# Shaping an antibody against a Brassica serine aminopeptidase domain

A phenylalanine on one of the target's loops sits in a cradle of heavy-chain side chains, beside a lysine and a second loop rich in glycines and aromatic rings. The target is a serine aminopeptidase S33 domain-containing protein from Brassica, and the binder is an antibody Fv. All structures and binding outcomes here are computed from modelled interfaces, not measured.

Target: MDSSPKGNSACAQQQQKMEIQNSHNEKLVGLLHETGSREVVVLCHGFKSDKNNTILKNVAAAIEKEGISSFRFDFSGNGESEGGFNYGNYKYEADDLHSVIQHFSNTNRVVTTIIGHSRGGNVVLLYASKYCNDGNVRNIISISGRYDLKKGIRLGDG

Starting design: VH: QVQLVQSGAEVKKPGASVKVSCKASGYTSTDLSSNWVRQAPGQGLEWMGDIITDDDSTQYDKKFQGRVTMTRDTSISTAYMELSRLRSDDTAVYYCARIYDDLESFFAMDVWGQGTTVTVSS VL: DIQMTQSPSFLSASVGDRVTITCRASQGIRSKLAWYQQKPEKAPKRLIYAASNLESGVPSRFSGSGSGTEFTLTISSLQPEDFATYYCQQFGGSIYTFGQGTKLEIK

Numbering is sequential along each chain. Binder residues are marked heavy or light, and all others belong to the target. Each candidate is built from the current lead and compared with it.

## Around F47, K48 and Y87

What happens with heavy L32F and heavy S33F? Both original residues rest against target F47, and the leucine also meets R119.

Prediction: A large loss of binding. The model cannot place this candidate reliably. Two added rings may crowd F47, though neither can be blamed alone.

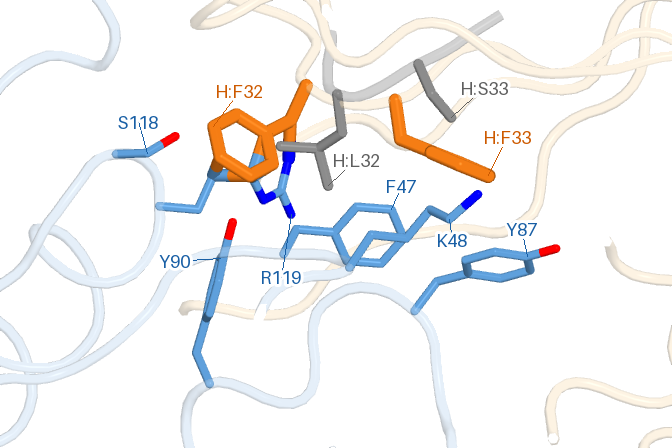
Heavy L32F and S33F near target F47 and R119, with old side chains gray, new ones orange and target residues blue. Only one of the repeated predictions is pictured each time, with dashes for its possible hydrogen bonds; some don't hold up in repeat predictions, and the text doesn't count them.

What if heavy L32T shortens that leucine, while light Y96D replaces a tyrosine that lies against K48 and hydrogen-bonds to it?

Prediction: The pair is expected to reduce affinity. Its contacts are uncertain, but an aspartate offered to the lysine may not repay the packing surface given up at both positions.

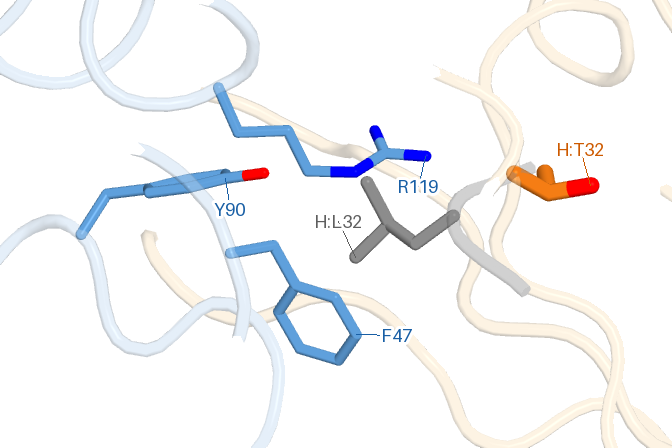
Heavy L32T beside target F47, Y90 and R119.

How do heavy A108H and light F91L fare? The alanine touches Y87 and G88, sharing a backbone hydrogen bond with the latter, while the phenylalanine contacts F85 and Y87.

Prediction: This candidate is predicted to bind more weakly, and no dependable arrangement emerges. Where two backbones approach so closely, histidine may lack room.

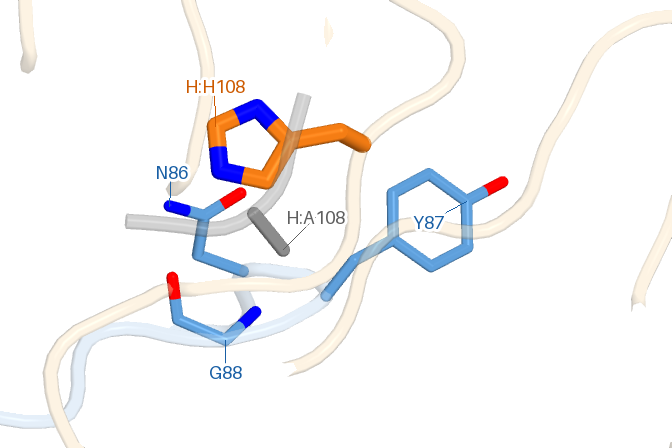
Heavy A108H, overlaid on the current lead's pose, with target N86, Y87 and G88.

## Across the heavy and light loops

What comes of combining heavy I52E, heavy F106W and light R30Y? The isoleucine lies against F47 and K48. The phenylalanine meets Y90, K91 and L126 and bonds backbone to backbone with Y90, while the arginine hydrogen-bonds to the S81 backbone.

Prediction: Binding is expected to fall sharply. The geometry is unresolved, but a charge against F47 or an oversized ring near Y90 could each be costly.

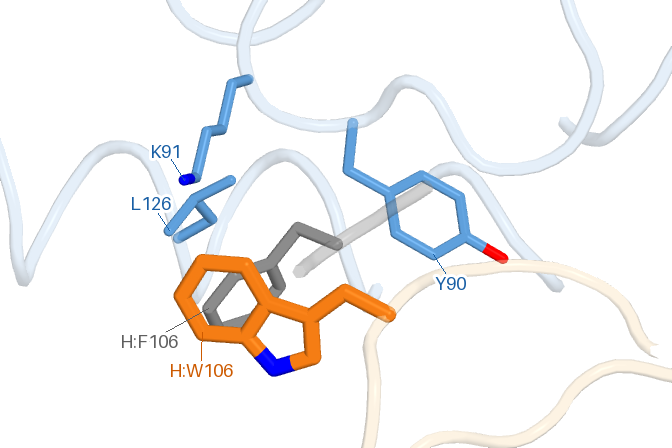
Heavy F106W among target Y90, K91 and L126.

What about heavy A108E with light A50V? The heavy alanine sits against Y87 and G88, and the light one touches G84 and shares a backbone hydrogen bond with F85.

Prediction: A loss of binding, with no trustworthy placement. As with the earlier histidine, extra bulk may keep the backbones from pairing.

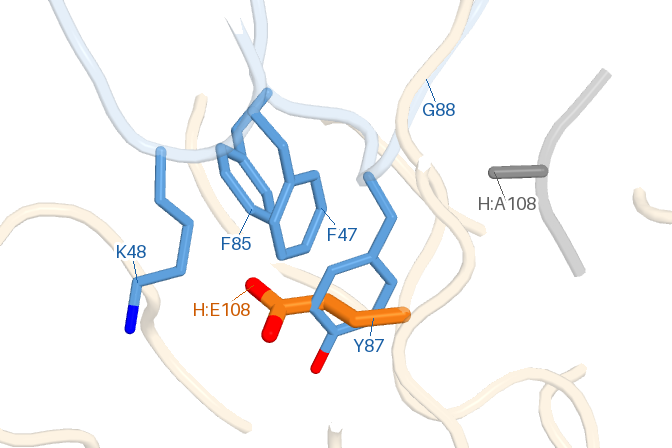
Heavy A108E, overlaid on the current lead's pose, near target F85, Y87 and G88.

How does binding respond to heavy S33I and heavy D54Q? The serine adjoins F47, and the aspartate hydrogen-bonds to S118 and touches G145.

Prediction: This candidate is predicted to bind far worse, and its contacts cannot be assigned. Both candidates that enlarge heavy S33 fare badly, suggesting limited space, although each carries another substitution.

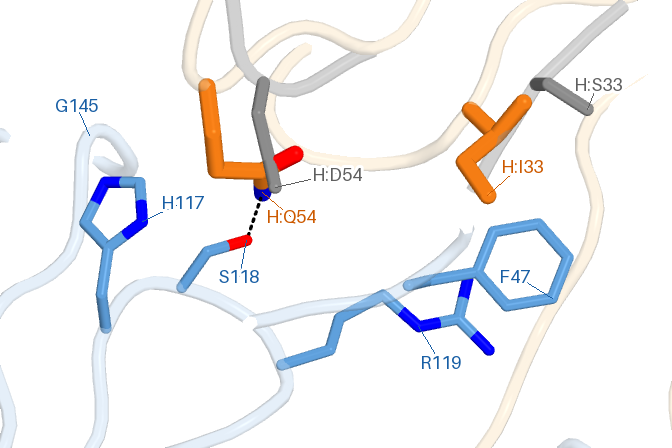
Heavy D54Q and S33I with target F47, S118 and G145.

## Along the glycine-rich loop

What follows from heavy D110L and light R30N? The aspartate has no lasting contact with the target, and the arginine hydrogen-bonds to the S81 backbone.

Prediction: A gain in binding, so both substitutions enter the current lead. Heavy L110 still has no stable partner, light N30 only grazes S81, E82 and G83, and heavy F106 loses touch with K91. These contacts do not explain the gain.

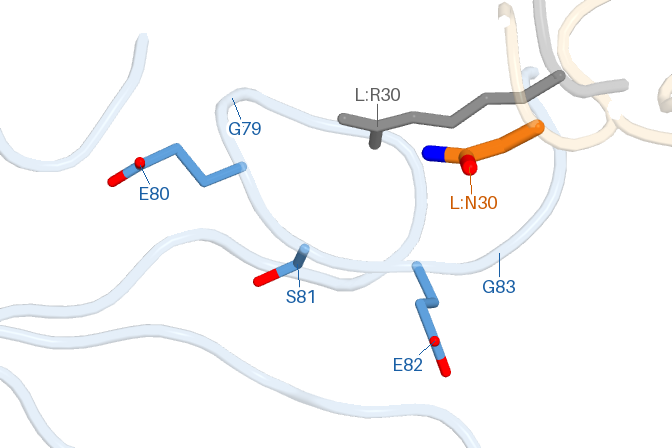
Light R30N beside target S81, E82 and G83.

What if heavy D50N neutralizes the salt-bridge partner of K48, and light S31I replaces a serine that brushes G83, G84 and F85?

Prediction: Modelled binding is greatly reduced, and the complex is poorly defined. Losing the charge pair is a plausible cause, though isoleucine could also crowd the loop.

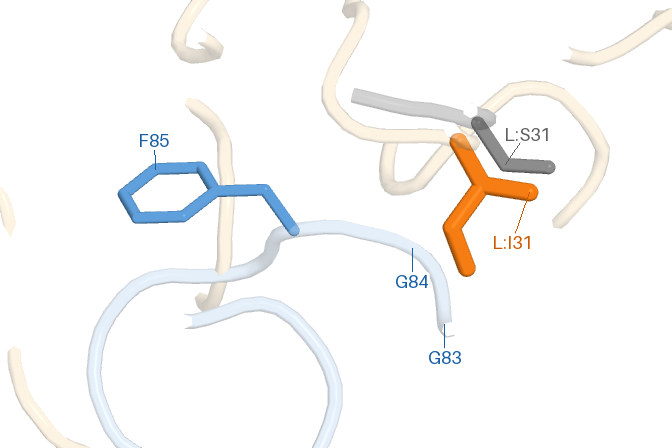
Light S31I, overlaid on the current lead's pose, along target G83, G84 and F85.

How do heavy F107T, light K32L and light Y49F act together? The phenylalanine leans on N89, the lysine on G77 and F85, and the tyrosine on N86.

Prediction: The trio is expected to reduce affinity greatly. Without a reliable structure, the suspects include a smaller surface against N89 and the removal of polar groups facing the loop.

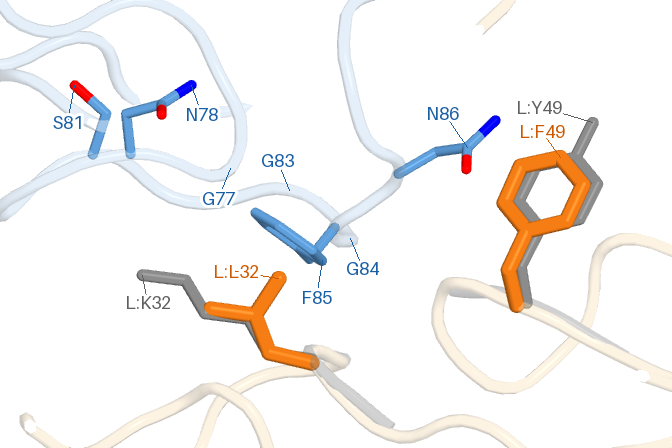
Light K32L and Y49F, overlaid on the current lead's pose, near target G77, F85 and N86.

What do light N30Y and light K32F bring? The asparagine skims S81 through G83, and the lysine contacts G77 and F85.

Prediction: A large loss of binding, with the binder's position left uncertain. Both hydrophobic replacements of light K32 accompany large predicted losses, so a flexible, charged side chain may suit this loop's accessible backbone. Neither is tested alone.

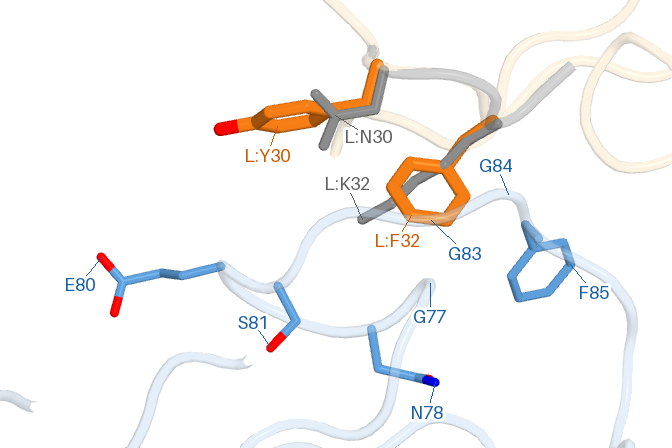
Light K32F and N30Y, overlaid on the current lead's pose, near target G77, S81 and F85.

## Around Y90, L126 and F85

What is the effect of heavy I99L and heavy F106I? The original isoleucine spans F47 and Y87, while the phenylalanine contacts Y90 and L126 and bonds to the Y90 backbone.

Prediction: This candidate is predicted to bind worse. The binder shifts, with heavy L99 keeping the same partners but heavy I106 retaining only L126. Heavy N35 and heavy L110 reach Y87, while heavy D101 stops resting on Y90 and light K32 on G77. Isoleucine branches close to the backbone, which may disturb the hydrogen bond to Y90.

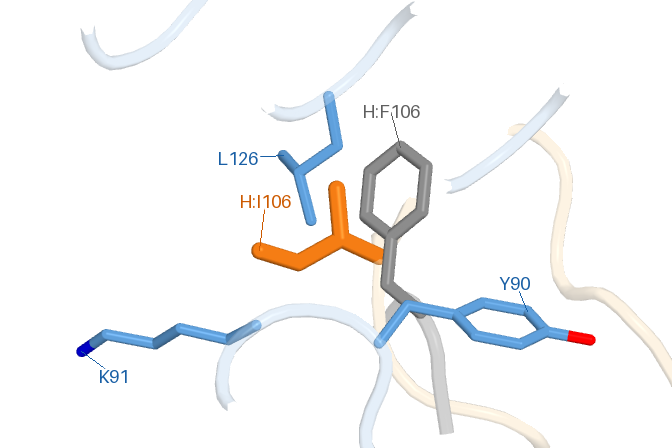
Heavy F106I with target Y90, K91 and L126.

What if that same phenylalanine takes heavy F106L, while light F91S removes the ring touching F85 and Y87?

Prediction: The pair is expected to enhance affinity, and both are carried forward. Heavy L106 keeps the Y90 backbone bond and contacts Y90, K91 and L126. Light S91 touches only F85, but light Y96 now meets F85 and Y87, perhaps compensating. Heavy D101 loses a hydrogen bond to N122. Leucine may fit this patch better than a ring or isoleucine, though its contribution is not isolated.

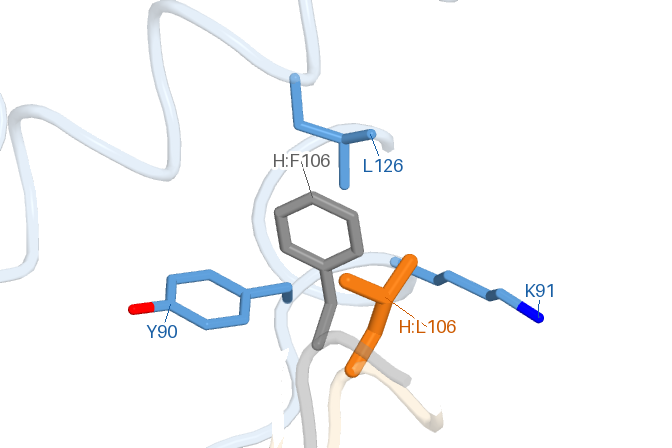
Heavy F106L with target Y90, K91 and L126.

Where do heavy S105N, light S91F and light S94D take the design? Heavy S105 just reaches K91, light S91 contacts F85, and light S94 has no persistent partner.

Prediction: This candidate is predicted to bind more tightly and becomes the current lead. Neither heavy N105 nor light D94 steadily engages the target. Light F91 regains Y87 as light Y96 leaves F85 and Y87. Light A50 recovers its backbone bond with F85, and light K32 trades a hydrogen bond to G77 for contact with G84. The loop may be better seated, but removing and restoring the ring both accompany predicted gains, so the cause is unclear.

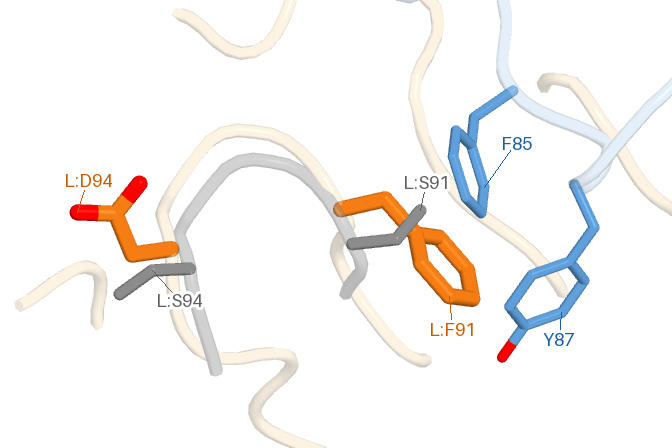
Light S91F and S94D with target F85 and Y87.

What results from light A50Y and light Y96M? The alanine touches G84 and bonds to the F85 backbone, and the tyrosine holds K48 through packing and a hydrogen bond.

Prediction: Binding is expected to be far weaker. The binder moves, light Y50 meets N86 instead, and light M96 merely brushes Y87. Despite new contacts elsewhere, heavy L106 loses K91 and its Y90 backbone bond, and heavy F107 leaves N89. The bulky tyrosine may push the loop away just as K48 loses a partner.

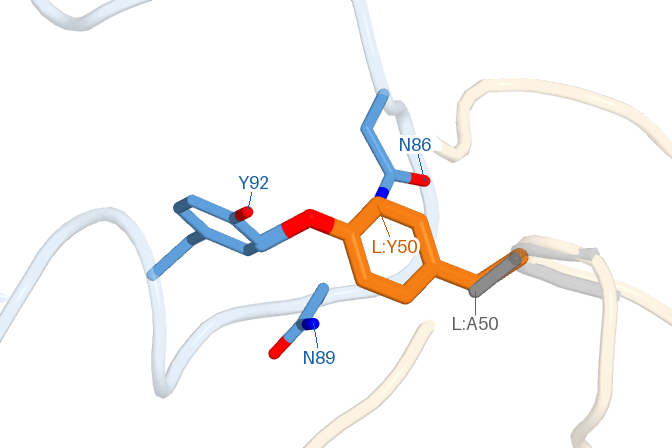
Light A50Y near target N86, N89 and Y92, with the earlier binder overlaid on the candidate's pose.

## The whole interface

The best design carries heavy S105N, F106L and D110L with light R30N and S94D. It is predicted to bind far better than the start, with a confidently modelled interface.

Final design: VH: QVQLVQSGAEVKKPGASVKVSCKASGYTSTDLSSNWVRQAPGQGLEWMGDIITDDDSTQYDKKFQGRVTMTRDTSISTAYMELSRLRSDDTAVYYCARIYDDLENLFAMLVWGQGTTVTVSS VL: DIQMTQSPSFLSASVGDRVTITCRASQGINSKLAWYQQKPEKAPKRLIYAASNLESGVPSRFSGSGSGTEFTLTISSLQPEDFATYYCQQFGGDIYTFGQGTKLEIK

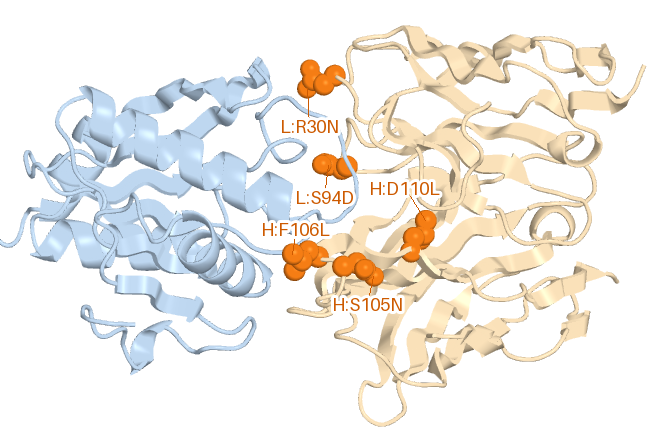
The final complex, with the target pale blue, the binder pale orange and side chains that differ from the start as orange spheres.

What does this target want from a binder? Because substitutions come in groups, these preferences are inferences.

The predictions favor aliphatic side chains around F47, at heavy L32, I52 and I99, with a small neighbor at heavy S33. They favor leucine at heavy 106 against Y90, K91 and L126. Acidic heavy D50, D56 and D101 pair with target K48, R146 and R119 respectively, while light Y96 hydrogen-bonds to K48 and heavy D54 to S118. Along the glycine-rich loop, they favor flexible light K32 and small heavy A108 and light A50, which let the backbones pair. Light 91 accepts either phenylalanine or serine.

The predictions argue against crowding F47, enlarging those alanines, making light K32 hydrophobic or depriving target K48 of its polar partners.